Client: The target is ribose-5-phosphate isomerase B: MKIYLGSDHAGFELKESVKQYLEDKGHEVIDIGAHTNDSQDDYPDFIIPTAEKVAADSSARGIVFGGSGQGEAIAANKVKGVRAALYYGGPTEIVTLSREHNNANILSLGGRFVDPAQAQKIITLWLESQGPTEERHNRRLQKISDYESMR

The starting minibinder is: SAPERLREFLYWSAEQGLSLERNFQFFARWFKRQYGLDDEDEEVQELRVAHRETLAEIRREAAAAQ

Structure prediction before any mutation:
Amino acid sequence: MKIYLGSDHAGFELKESVKQYLEDKGHEVIDIGAHTNDSQDDYPDFIIPTAEKVAADSSARGIVFGGSGQGEAIAANKVKGVRAALYYGGPTEIVTLSREHNNANILSLGGRFVDPAQAQKIITLWLESQGPTEERHNRRLQKISDYESMR
Amino acid sequence: SAPERLREFLYWSAEQGLSLERNFQFFARWFKRQYGLDDEDEEVQELRVAHRETLAEIRREAAAAQ
Repeated sequence: MKIYLGSDHAGFELKESVKQYLEDKGHEVIDIGAHTNDSQDDYPDFIIPTAEKVAADSSARGIVFGGSGQGEAIAANKVKGVRAALYYGGPTEIVTLSREHNNANILSLGGRFVDPAQAQKIITLWLESQGPTEERHNRRLQKISDYESMR
Repeated sequence: SAPERLREFLYWSAEQGLSLERNFQFFARWFKRQYGLDDEDEEVQELRVAHRETLAEIRREAAAAQ
């Protein structure tokens, strides 16, 4: 699967470990950056281009990394066609639900709260999870798409 | 605890056929960055101990299973 990665300095080390994991599993990984651990960088400079790549490629997914992951999810969701979900700890079912209910094509990970072991397991679960099959989920997602089209 | 988390990660890594040394380095770098630590800190030394002990255990189990 083609997977785009993006992070600022806060998510950098987690991104590097996930990049290696996904490559080892045979995925085509495209690292948008950051490419260095620069404590002065700004996450939108990496997250928005990552989200744009995902939005332009219906067969791809993205994973973005930050401190809490909240700003990254917010920024990614400003790109039309992106459905970014957030995981920073807690029940792993929320990751499955992000696919089954919300058709998430980007996962935002909170690197202050998710260690490399958790990240690899969560990403595996997310990549294996099925998208929506029920009419109610697709209907609700269409309302979001309709709203995006008006802006 | 961080040593317990690392132990789980190394067993997961072995099960997945991943490099144990590389995944230890990723975990250690993440841990040092996350908590503002360096190699001299006791918490980091505890990870190094857990790394060595877990590697030895994994190797013994692999030898016993052949």

Consultant: All structures and outcomes here come from computational prediction, and none has been tested experimentally.

Client: What happens with glutamine in place of the binder's Phe26?

Consultant: The calculation strongly disfavors it. In the starting design, this ring on the second helix rests against the target's Glu16, Ser17 and Gln20. With glutamine, the binder has no reliable placement, suggesting that this patch, though polar, needs a broad, nonpolar cover.

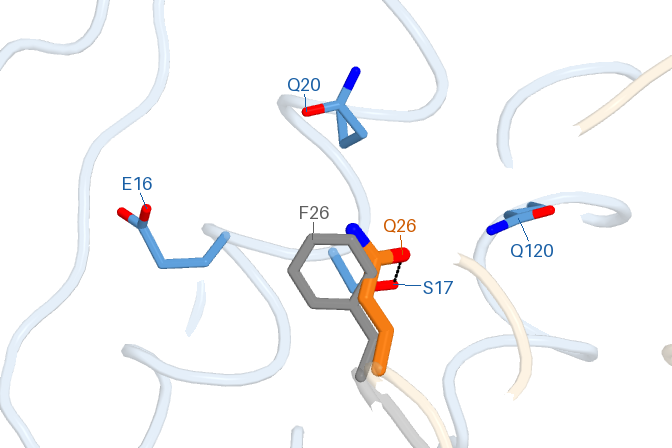
Glutamine (orange) in place of Phe26 (gray), with target residues Glu16, Ser17, Gln20 and Gln120 in blue. Here and below, any dashes link polar atoms that lie close in one sampled model; some don't hold up in repeat predictions, and the text doesn't count them.

Client: And leucine in place of Phe9, on the first helix?

Consultant: That is favored, and becomes the incumbent. Leucine keeps phenylalanine's contacts with the target's Pro116 and Ala117 but gives up Gln120. The binder's Glu8 gains a salt bridge to target Lys121, while its Trp12 leaves target Tyr21. A smaller hydrophobic group may let the helix settle better.

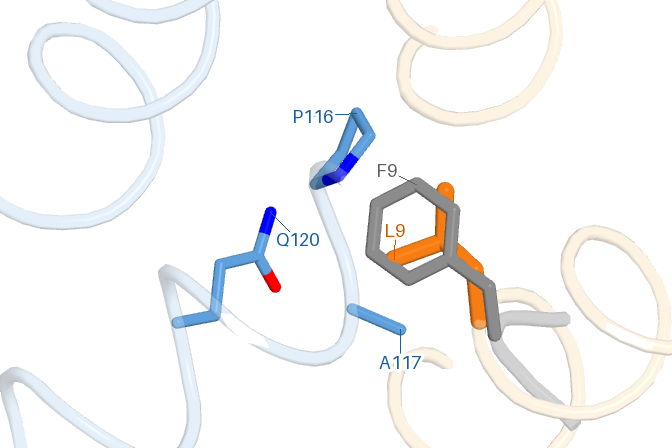
Leucine in place of Phe9, beside target Pro116, Ala117 and Gln120.

Client: With Leu9 carried forward, what about alanine in place of Glu8?

Consultant: It is heavily disfavored. Glutamate lies against the target's Lys121 and pairs with its charge. Alanine makes no lasting contact and the binder sits differently, so that pairing probably helps fix its position.

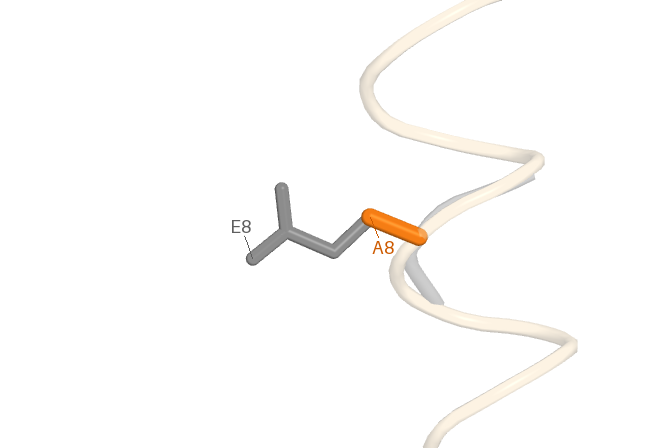
Alanine in place of Glu8, with the designs superimposed and no target residue near enough to draw.

Client: And arginine in place of Glu8?

Consultant: This too is strongly disfavored. The binder no longer finds a dependable position. Arginine offers length, but puts a positive charge where glutamate paired with target Lys121, which points to a need for the acid.

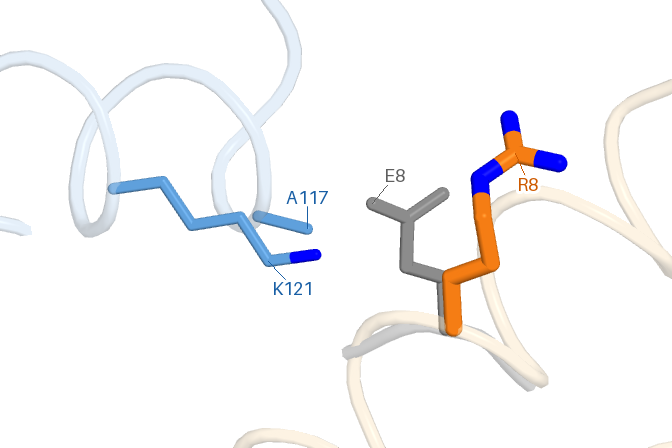
Arginine in place of Glu8, with target Ala117 and Lys121.

Client: How does leucine in place of Arg22 fare?

Consultant: The calculation disfavors it by a wide margin. From the second helix, arginine lies along the target's Gln20 and forms a salt bridge with Asp24. Leucine only grazes Gln20, apparently lacking the reach and charge this site calls for.

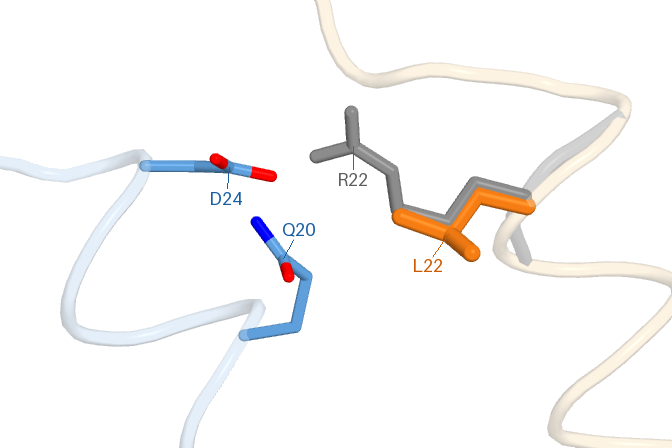
Leucine in place of Arg22, near target Gln20 and Asp24.

Client: What about histidine in place of Trp30?

Consultant: It is sharply disfavored. This second-helix tryptophan covers the target's Asp115 and Pro116 and hydrogen-bonds to the backbone of Gly111. Histidine leaves the predicted complex uncertain, perhaps because its smaller, more polar ring cannot fill the same space.

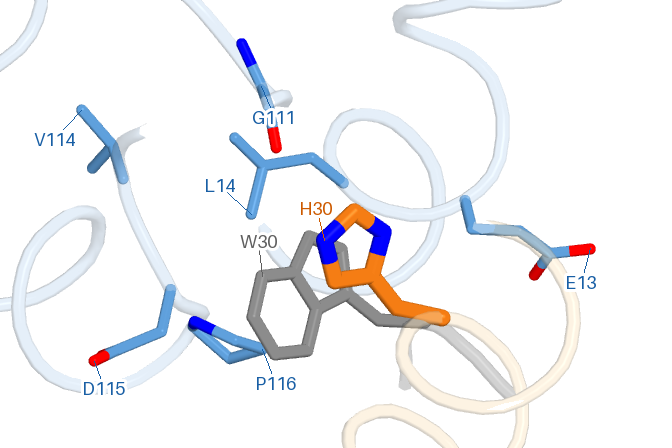
Histidine in place of Trp30, overlaid on the incumbent's pose, with target Glu13, Leu14, Gly111, Asp115 and Pro116.

Client: And tyrosine in place of Leu9?

Consultant: The calculation strongly disfavors that. Tyrosine retains the target's Pro116 and Ala117 and adds a hydrogen bond to Gln120. However, the binder loses its Glu8 salt bridge to Lys121 and its Trp12 hydrogen bond to Gln120. As with phenylalanine, a ring here seems to interfere with neighboring interactions.

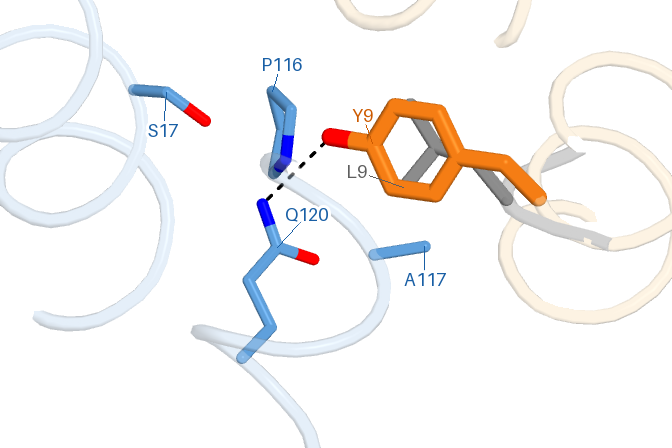
Tyrosine in place of Leu9, among target Ser17, Pro116, Ala117 and Gln120.

Client: What does tyrosine in place of Trp12 do?

Consultant: That variant is disfavored. On the first helix, tryptophan leans on the target's Gln120 and Lys121, hydrogen-bonding to the former. Tyrosine keeps Lys121 but trades Gln120 for contact and a hydrogen bond with target Tyr21. Although the binder's Asn23 picks up Gln120, the larger ring system appears to fit better.

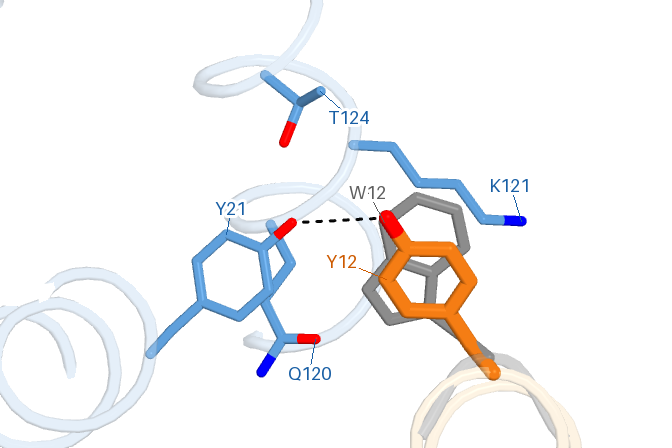
Tyrosine in place of Trp12, with target Tyr21, Gln120, Lys121 and Thr124.

Client: How about phenylalanine in place of Arg5?

Consultant: It is heavily disfavored. Arginine, early in the first helix, touches the target's Asp115 and forms a salt bridge with it. Phenylalanine yields no trustworthy arrangement; a rigid ring may be hard to accommodate beside that carboxylate.

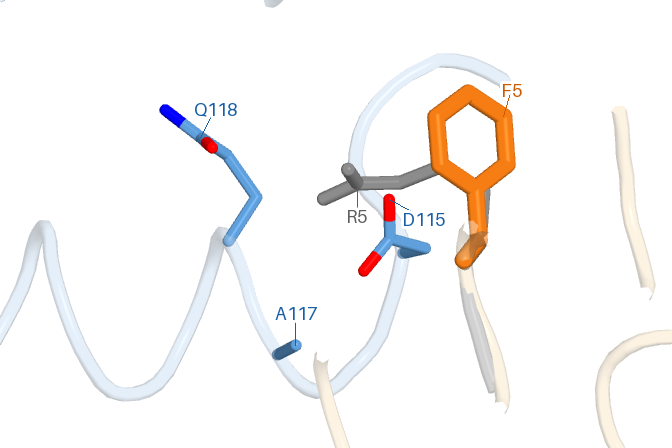
Phenylalanine in place of Arg5, near target Asp115, Ala117 and Gln118.

Client: And leucine in place of Trp30?

Consultant: The calculation comes out strongly against it, and cannot place the binder with confidence. Leucine can neither donate tryptophan's hydrogen bond to target Gly111 nor offer so broad a face to Asp115 and Pro116. Hydrophobicity alone seems insufficient.

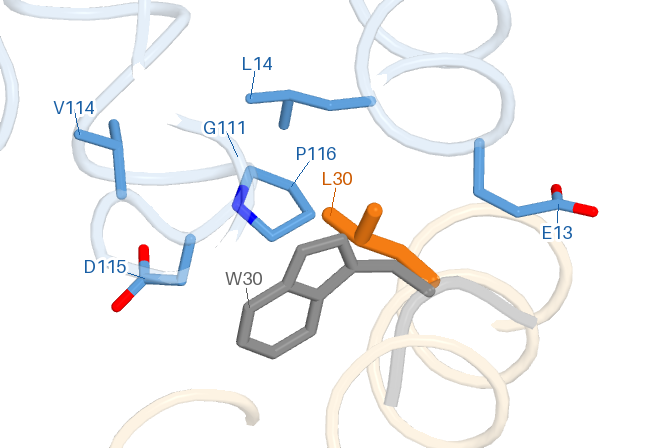
Leucine in place of Trp30, overlaid on the incumbent's pose, with target Leu14, Gly111, Asp115 and Pro116.

Client: What about glutamate in place of Gln16?

Consultant: The calculation is essentially indifferent, so Gln16 stays. At the end of the first helix, a hydrogen bond to the target's Lys25 becomes a salt bridge. The cost of drawing a charge away from water may offset the added attraction.

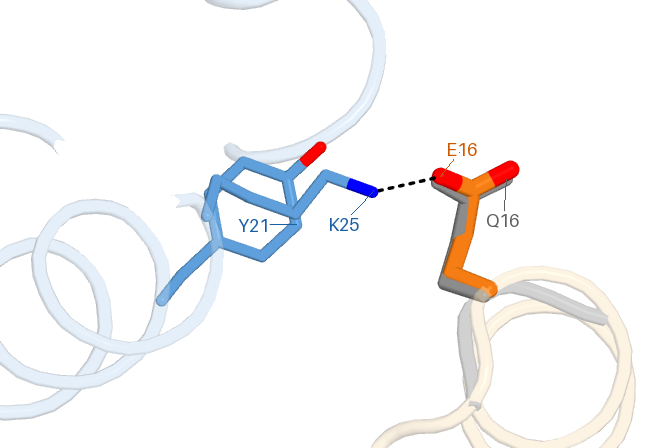
Glutamate in place of Gln16, beside target Tyr21 and Lys25.

Client: And serine in place of Arg5?

Consultant: Serine is disfavored. It hydrogen-bonds to the target's Asp115, but arginine's packing and salt bridge are gone, as is the link from binder Glu8 to target Lys121. Such a short side chain may support this helix less well.

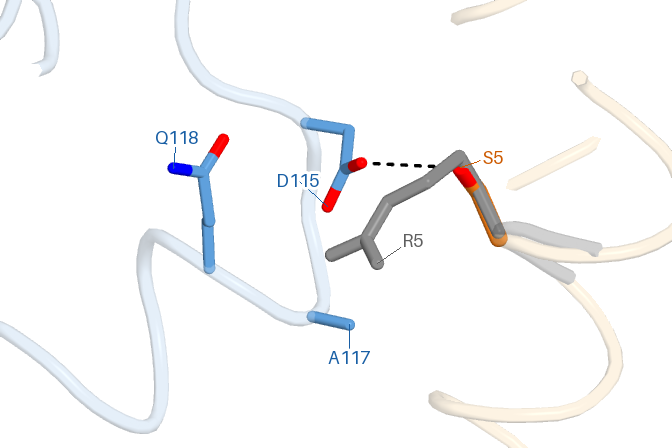
Serine in place of Arg5, with target Asp115, Ala117 and Gln118.

Client: What comes of valine in place of Leu18, in the loop between the helices?

Consultant: The calculation favors it, making this the new incumbent. Leucine contacts the target's Tyr21 and Asp24, and valine adds Lys25. The binder's Gln16 also meets Tyr21, and its Asn23 hydrogen-bonds to Gln120. Some contacts go, including hydrogen bonds from binder Trp12 to Gln120 and Trp30 to Gly111. The shorter side chain plausibly lets the loop nestle closer.

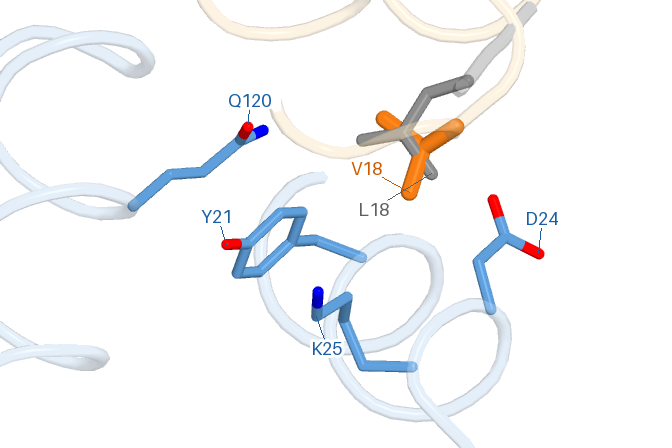
Valine in place of Leu18, with target Tyr21, Asp24, Lys25 and Gln120.

Client: Keeping Val18, what about aspartate in place of Arg5?

Consultant: That is disfavored. The salt bridge with target Asp115 gives way to two neighboring negative charges, which probably repel. Both tryptophans of the binder recover their hydrogen bonds, but its Val18 loses target Lys25.

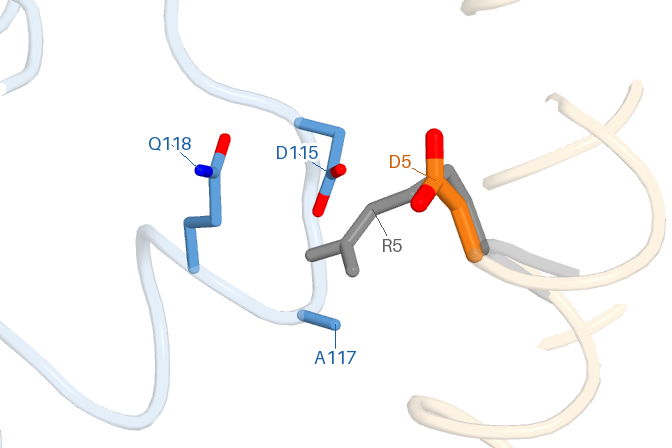
Aspartate in place of Arg5, near target Asp115, Ala117 and Gln118.

Client: And methionine in place of Trp30?

Consultant: It is strongly disfavored, with no well-defined complex predicted. In the incumbent, tryptophan spans the target's Glu13, Leu14, Asp115 and Pro116 without bonding to Gly111. Taken with histidine and leucine, this suggests that its size and flat shape matter most.

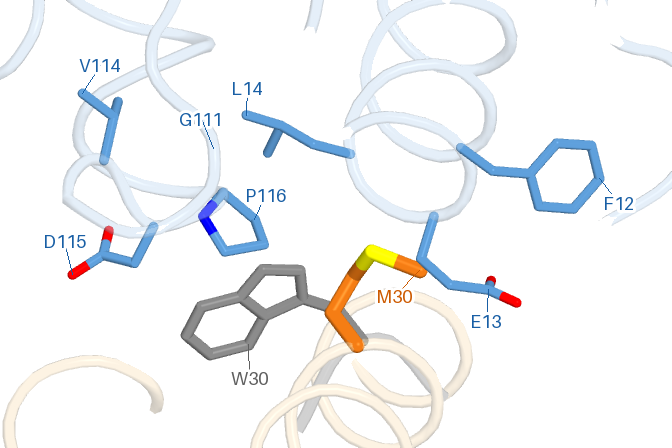
Methionine in place of Trp30, overlaid on the incumbent's pose, with target Glu13, Leu14, Asp115 and Pro116.

Client: How does glutamate in place of Leu9 do?

Consultant: The calculation heavily disfavors it, and the binder's placement becomes unreliable. Leucine sits on the target's nonpolar Pro116 and Ala117, where a carboxylate would likely shed water without finding a compensating partner.

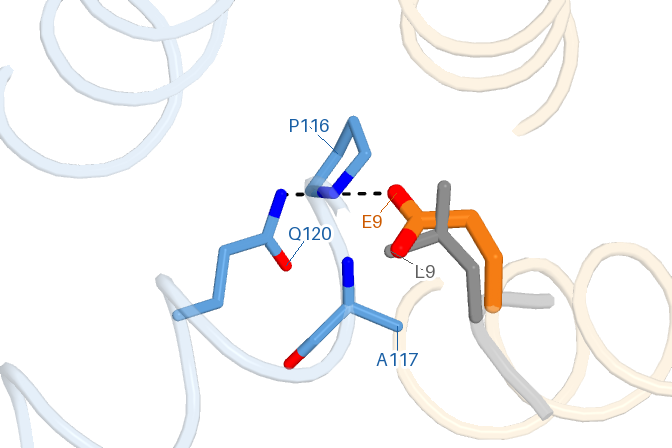
Glutamate in place of Leu9, with target Pro116, Ala117 and Gln120.

Client: What about glutamine in place of Asn23?

Consultant: This mutation is favored and joins the incumbent. From the second helix, asparagine hydrogen-bonds to the target's Gln120, whereas glutamine bonds to both Gln20 and Gln120. The extra methylene seems to let it bridge two target helices. The binder's Arg5 and Arg22 lose their packing against Asp115 and Gln20, respectively, but keep their salt bridges.

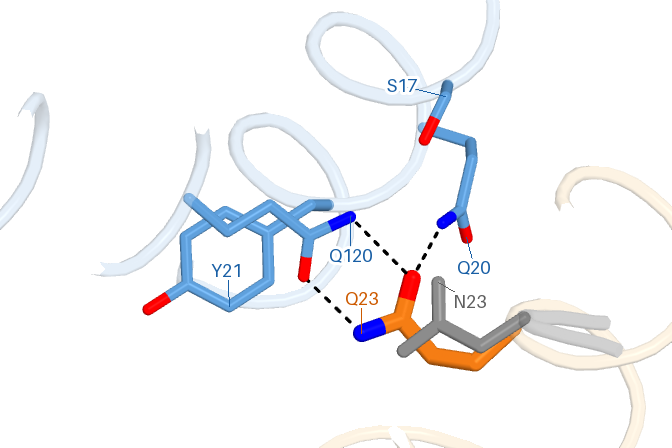
Glutamine in place of Asn23, among target Ser17, Gln20, Tyr21 and Gln120.

Client: And leucine in place of Arg5?

Consultant: The calculation has no real preference, so Arg5 remains. Leucine exchanges the salt bridge with target Asp115 for simple packing against it. The charge thus looks dispensable when an aliphatic side chain of enough length takes over.

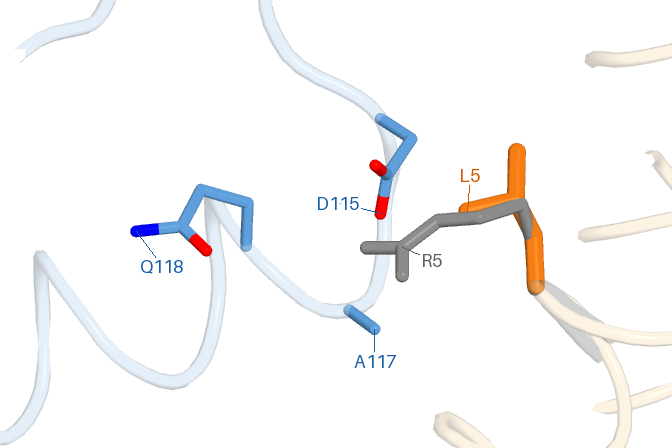
Leucine in place of Arg5, beside target Asp115, Ala117 and Gln118.

Client: Which design is best overall?

Consultant: The one combining Leu9, Val18 and Gln23, which the calculation strongly favors over the start and models with a confident interface. Its sequence is: SAPERLRELLYWSAEQGVSLERQFQFFARWFKRQYGLDDEDEEVQELRVAHRETLAEIRREAAAAQ

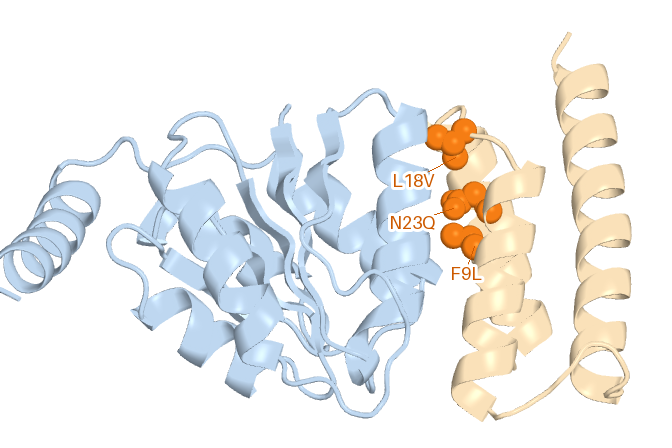
The final complex, with the target pale blue, the binder pale orange and the changed side chains as orange spheres.

Client: What does this target want from a binder?

Consultant: The predictions favor large aromatic side chains at three binder positions: Trp30 across the target's Glu13, Leu14, Asp115 and Pro116; Phe26 over Glu16, Ser17 and Gln20; and Trp12 against Tyr21, Gln120, Lys121 and Thr124. Smaller hydrophobic groups suit two others: Leu9 on target Pro116 and Ala117, and Val18 against Tyr21, Asp24 and Lys25.

Around these, they favor complementary polar groups with enough reach: binder Glu8 for target Lys121, Arg22 for Asp24, and Gln23 for Gln20 and Gln120. Binder position 16 accepts glutamine or glutamate, and position 5 arginine or leucine. The binder's Arg29 and Arg33 also meet target Glu13, but their importance is untested.

The predictions argue against shrinking the three aromatics, removing the charge pairs at binder positions 8 and 22, placing a ring or an acid at 5 or 9, or shortening 5 to serine. They also show that a new hydrogen bond or salt bridge need not improve a design, so each mutation is best judged together with what its neighbors gain and lose.